Designing a minibinder against a Myxococcales ferredoxin domain

The target is a 2Fe-2S ferredoxin-type domain-containing protein from Myxococcales. The site combines an acidic helical stretch with neighbouring loops, and the starting binder is a helical protein of 92 residues.

Target sequence: MPEITFESSDGSQKKTVNAPEGGALADLCDDHAAPIPFSCRSASCATCHIEVIEGADALLPPEEEELDVLDAVCSKPPKYRLACCAKLRAGAGKVIVRAQNEY

Starting binder: SHYLFFRRRGMSKKLARAMVRFYLLVKKNGESAKYRLMNKKVKKHRKHMKSFLRNNFPRLWRRYRRASKKRRMRILRILFNVQYMKFLKAIQ

The two are predicted to dock like this:
């Protein structure tokens, strides 16, 4: 089943969401209180920086604005993304992402 | 010291002082003023930000050189903000 697990940066908190229709990771996090910190929500900071532990192909490719921020924190897709920009494909398999920051 | 945090990361003296003043201004004026104040600082210190970028961020520098004028300024603002956020985390 399409599910995505959001992990806190130290791994102490995890939230698994069934998301058969996919959707923006930011919306899924808001709707389910996932442990990913957000601030700007507009690809102008790196607070929502995440590592993709599993299932990177299930996320739509990053656009230029996301890539600018990733390069500013010296990270590269598909292993690293911004949760505020990432979208999960409908019918995607298992996905696991981990926050790189804390609130 | 707050100034040395930025100097050790490769910022010029002028830019490091501007970052410390920016921090103090955001504390005084509140978080709602952050982006307005940041835009002014980045514009005022554009050449120092460009040098900091070129010297320390090779992949982002490549993206900067290919970018339109509008996106170039956005990249400098992103870089400024990322350094500021790292500073805030470090002084917690």
């Amino acid at each position: 089943m399409p599910e995505i697990t959001f992990e806190s940066s130290d791994g102490s908190q995890k939230k698994t969401v069934n998301a058969p229709e996919g959707g923006a990771l930011a919306d899924l996090c808001d709707d389910h209180a996932a442990p990913i910190p957000f601030s700007c929500r507009s690809a102008s900071c790196a607070t929502c920086h995440i590592e993709v532990i599993e299932g990177a192909d299930a996320l739509l490719p990053p656009e230029e604005e996301e890539l600018d921020v990733l390069d500013a924190v010296c990270s590269k897709p598909p292993k690293y993304r911004l949760a505020c920009c990432a979208k999960l494909r409908a019918g995607a398999g298992k996905v696991i992402v981990r926050a790189q920051n804390e609130y | 010291s707050h100034y040395l945090f930025f100097r050790r990361r490769g910022m010029s003296k002028k830019l490091a002082r501007a970052m410390v003043r920016f921090y103090l201004l955001v504390k005084k004026n509140g978080e709602s003023a952050k982006y307005r104040l940041m835009n002014k600082k980045v514009k005022k210190h554009r050449k120092h930000m460009k040098s900091f970028l070129r010297n320390n961020f090779p992949r982002l520098w490549r993206r900067y050189r290919r970018a339109s004028k509008k996106r170039r300024m956005r990249i400098l603002r992103i870089l400024f903000n990322v350094q500021y956020m790292k500073f805030l985390k470090a002084i917690q």

All structures and outcomes here are computer predictions, based on how a model rates the interface, and none is measured.

Trial 1 is F57K, and predicted affinity falls. The binder's F57 sits in a loop and rests against the target's C74. Lysine still reaches that cysteine, so the contacts alone don't explain the drop, though a ring may cover it better than a flexible, charged chain.

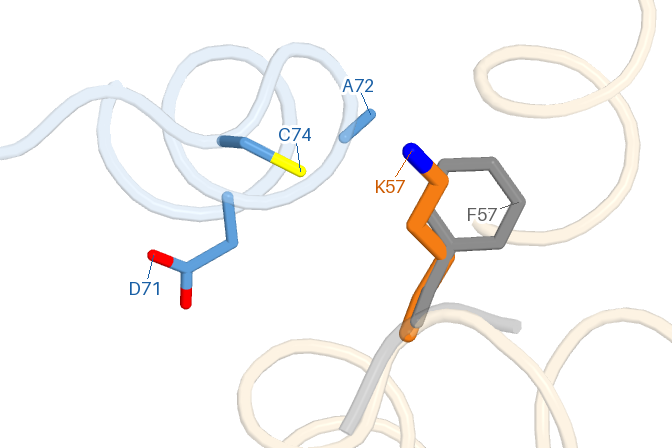
F57K beside the target's D71, A72 and C74, with the old side chain gray, the new one orange and target residues blue. These views use one predicted model apiece and draw its polar contacts as dashes; some don't hold up in repeat predictions, and the text doesn't count them.

Trial 2, R63Q, brings a steep fall in predicted affinity. From binder helix 4, R63 forms salt bridges with the target's E64, D68 and D71 and leans on L67. Neutral glutamine only grazes the aspartates, and the binder's R59 loses its hydrogen bond to the target's S75 backbone. This acidic cluster appears to need a positive partner.

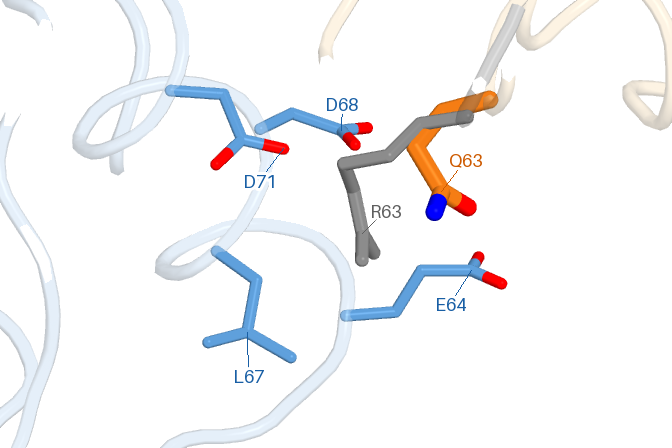
R63Q with the target's E64, L67, D68 and D71.

With L60K+R74E+I75R in trial 3, predicted affinity falls sharply. Originally, L60 in helix 4 lies against the target's D68, D71 and A72. In helix 5, I75 meets the target's D68, while R74 pairs with E65 and D68 and hydrogen-bonds to the A43 backbone. The variant cannot be placed reliably. Putting glutamate among acids is a plausible cause, but the replacements can't be separated.

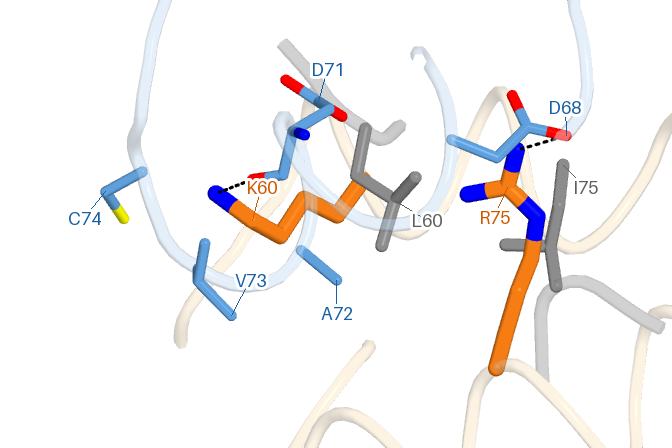
L60K and I75R with the target's D68, D71, A72, V73 and C74.

Trial 4 makes L60F+R74Q+M85F, and predicted affinity falls a long way, with no dependable binding geometry. The binder gives up R74's charge and gains rings at L60 and at M85, which only brushed the target's T47. Lost salt bridges or crowding could be responsible.

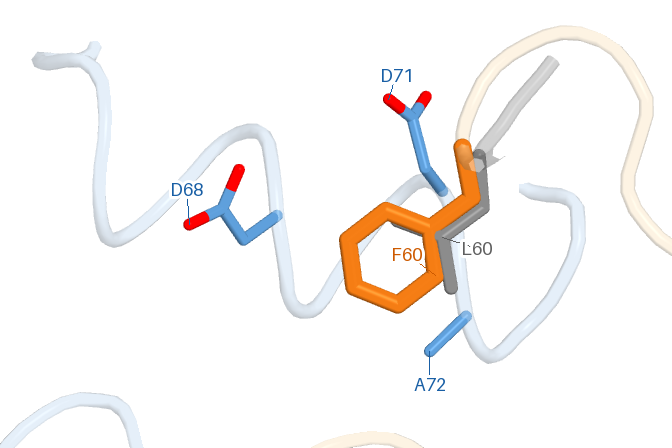
L60F with the target's D68, D71 and A72.

In trial 5, F57L+R63L+K89M, predicted affinity again falls heavily, and the binder's position is uncertain. K89, in helix 5, had only a faint contact with the target's N101. Leucine at binder position 63 cannot form salt bridges, which fits trial 2, though the other replacements may contribute.

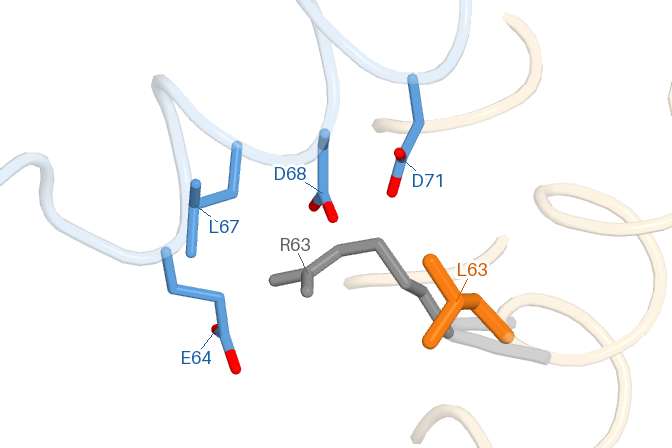
R63L with the target's E64, L67, D68 and D71.

Trial 6 is R63E+R71Q+R74Q, and the fall in predicted affinity is large. These binder arginines, including R71 in helix 5, all formed salt bridges with the target's D68. The model finds no convincing way to dock the variant, probably because attraction to the acidic helix has given way to repulsion.

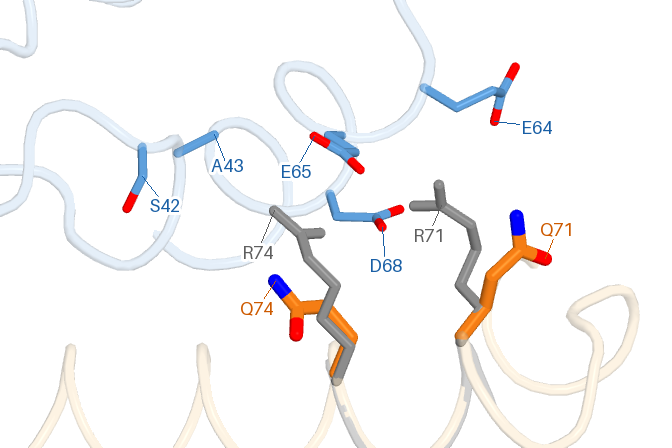
R74Q and R71Q laid onto the earlier design's pose, with the target's S42, A43, E64, E65 and D68.

F57Y+R59E+R63K, in trial 7, makes predicted affinity fall. The tyrosine touches the target's A72 as well as C74. R59, in helix 4, had paired with the target's D71, whereas glutamate puts a like charge beside it while bridging to K76. The new lysine keeps the target's D68 and D71 but misses E64 and L67, and the binder's I75 loses contact with D68. The weaker hold on the acids may outweigh the new contacts.

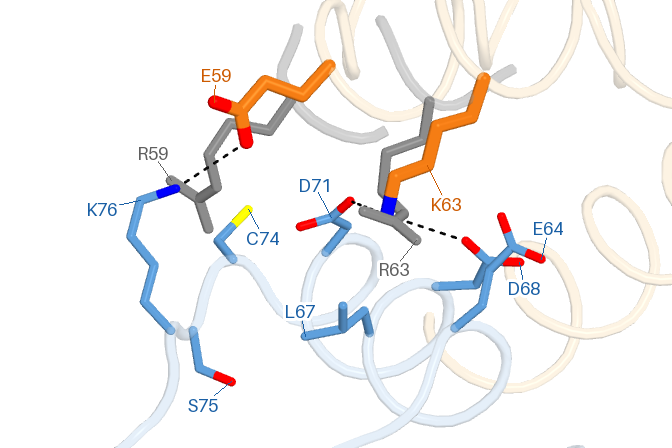
R63K and R59E with the target's E64, L67, D68, D71, C74, S75 and K76.

Trial 8 is V82W, and predicted affinity falls. V82, in binder helix 5, sits against the target's V73. Tryptophan keeps that contact and adds A46, so lost contacts are not the explanation. The large ring may fit poorly here.

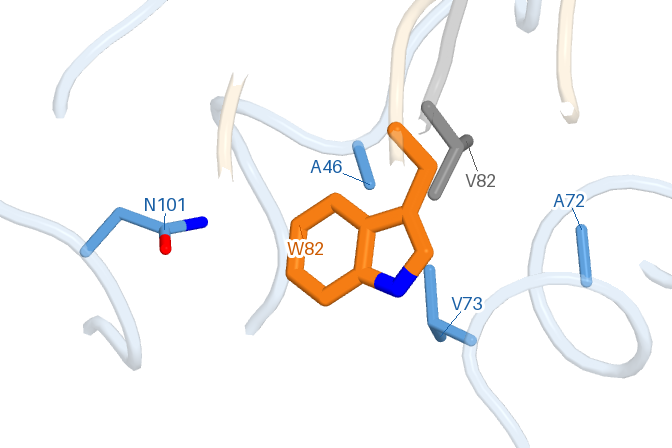
V82W with the target's A46, A72, V73 and N101.

For trial 9, Y35E+R74P+I78F, predicted affinity falls steeply and no trustworthy pose emerges. Y35, in helix 3, had skimmed the target's C40, and I78, in helix 5, had rested on S44 and V69. Proline removes R74's charge and may distort its helix, although the added acid and ring could also matter.

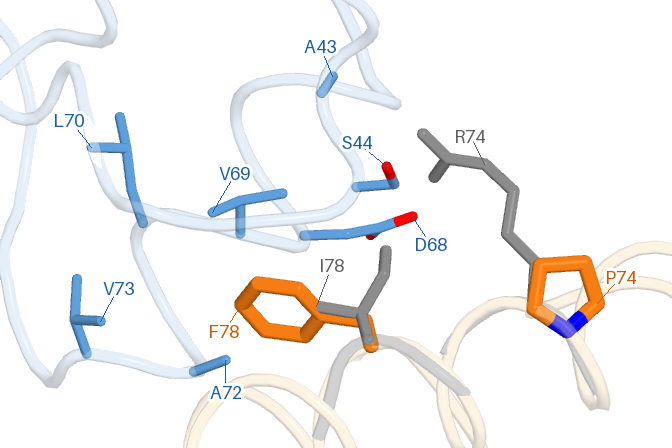
I78F and R74P laid onto the earlier design's pose, with the target's A43, S44, D68, V69, L70, A72 and V73.

Trial 10, Y35I+R63H+R74F, gives a large fall in predicted affinity and leaves the docking unresolved. Histidine is mostly neutral and phenylalanine is nonpolar, so neither is likely to replace an arginine against the target's acidic helix.

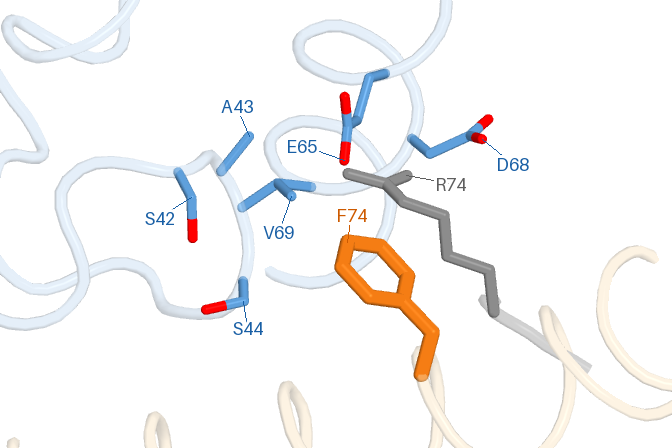
R74F with the target's S42, A43, S44, E65, D68 and V69.

In trial 11, L60P+R74F+K89R, predicted affinity falls far, again without a reliable placement. Proline may disrupt binder helix 4, and phenylalanine cannot make R74's salt bridges. The effect of K89R can't be read from this combination. The starting binder remains the best design so far.

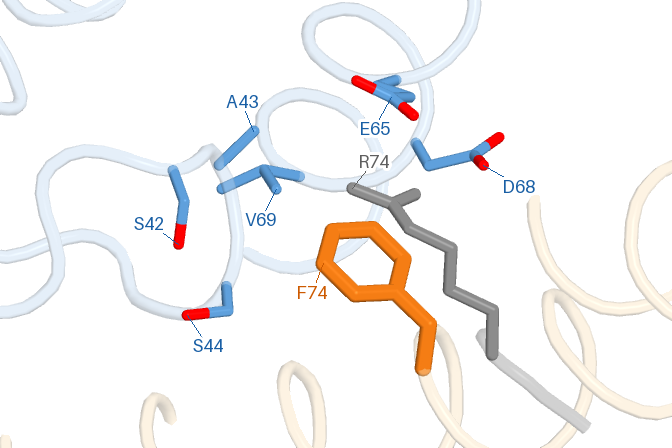
R74F near the target's S42, A43, S44, E65, D68 and V69.

Trial 12 is K89R alone, and predicted affinity rises. Where lysine hardly reached the target's N101, arginine lies against it and makes a hydrogen bond, plausibly thanks to its longer reach and broad guanidinium group. The binder's F57 also picks up the target's A72, and V82 shifts from the target's V73 to C45. This replacement is carried forward, and it suggests that trial 11 suffered from its other replacements.

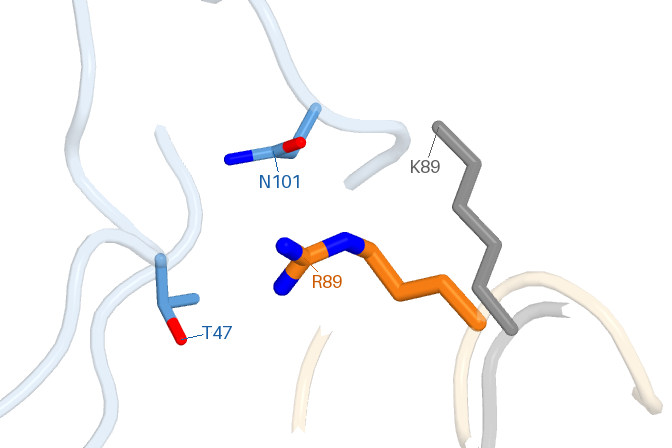
K89R with the target's T47 and N101.

With L24R+K43R+F52Y in trial 13, predicted affinity rises. Binder position 24 is in helix 2, and 43 and 52 are in helix 3. None touches the target consistently before or after, so contacts don't explain the gain. Added positive charge or an effect on the fold might. All three are kept, making this the best design so far.

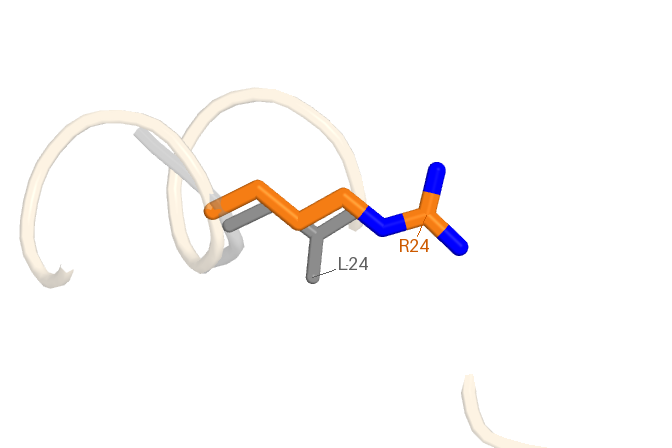
L24R, with no target residue close enough to be drawn.

Trial 14, Y35M, leaves predicted affinity about the same. The binder's tyrosine just grazes the target's C40 and S44, and methionine makes no lasting contact, suggesting those touches add little. Y35 stays.

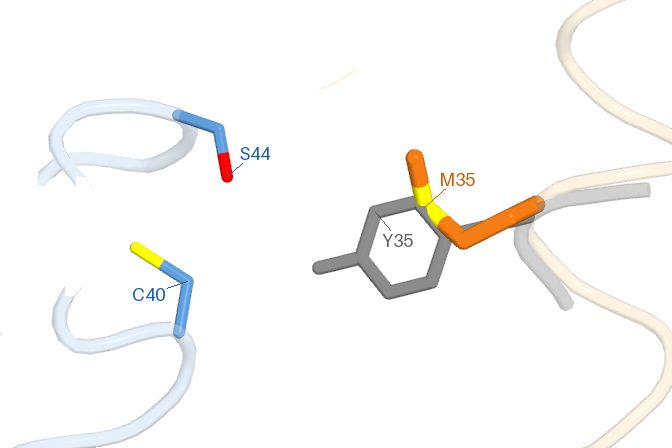
Y35M with the target's C40 and S44.

Trial 15 combines I78V+Y84V+K86M in helix 5, and predicted affinity falls. Valine at 78 keeps the target's V69 and adds S44, methionine at 86 firms up a faint contact with V73, and position 84 stays off the interface. The binder's M85 and R89 gain the target's A46 and E102 respectively, while R63 fits less closely against D71. With mostly gains in contact, the cause is unclear, and none of these replacements is kept.

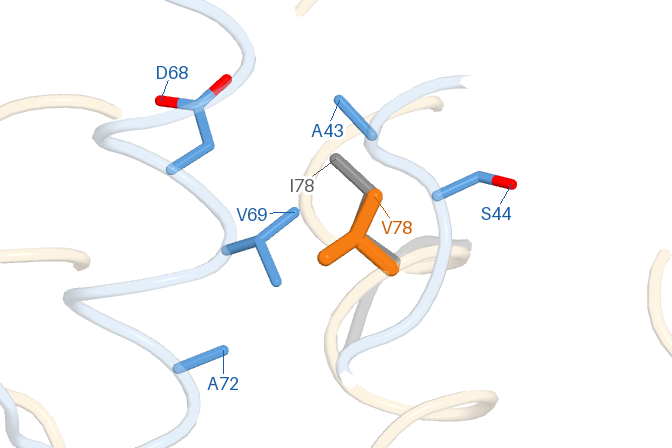
I78V with the target's A43, S44, D68, V69 and A72.

Trial 16 is F57L+R71L+R89K, and predicted affinity falls sharply. Leucine at 57 only brushes the target's A72 and C74, leucine at 71 loses the salt bridges to E64 and D68, and lysine at 89 gives up the hydrogen bond to N101. Some contacts appear elsewhere, but the binder's R59 and R63 lose others. Several weakened anchors probably add up.

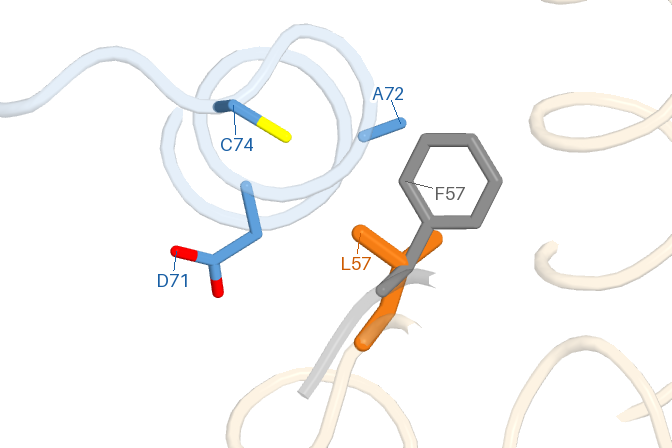
F57L with the target's D71, A72 and C74.

The best design overall comes from trial 13 and carries L24R+K43R+F52Y+K89R. Its predicted affinity is far above the start's, and its interface is modelled with confidence.

Final binder: SHYLFFRRRGMSKKLARAMVRFYRLVKKNGESAKYRLMNKKVRKHRKHMKSYLRNNFPRLWRRYRRASKKRRMRILRILFNVQYMKFLRAIQ

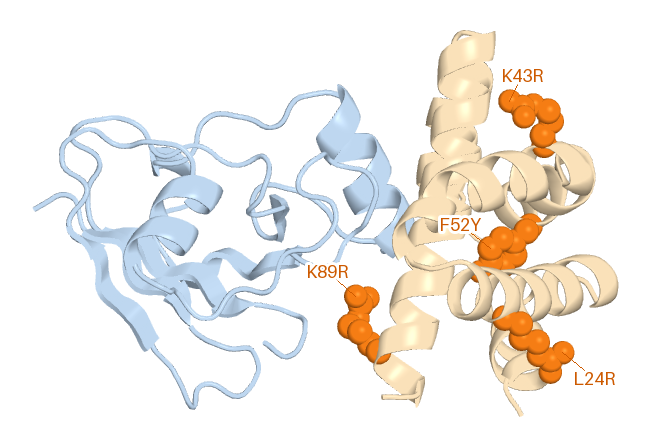
The final complex, with the target pale blue, the binder pale orange and side chains that differ from the start as orange spheres.

The predictions favor a binder that meets the target's E64, E65, D68 and D71 with arginines at positions 59, 63, 71 and 74. The evidence is cleanest for R63, since the others were only changed in combinations. Arginine is also favored over lysine at binder position 89, where it hydrogen-bonds to the target's N101.

Around those charges, the favored binder keeps F57 against the target's A72 and C74, and aliphatic L60, I75 and I78 along the target helix. Its N81 hydrogen-bonds to the target's S44 backbone, and a compact V82 sits beside C45. The predictions argue against neutral or acidic side chains in place of the interface arginines, lysine at 57, tryptophan at 82 and, less directly, proline in the binding helices.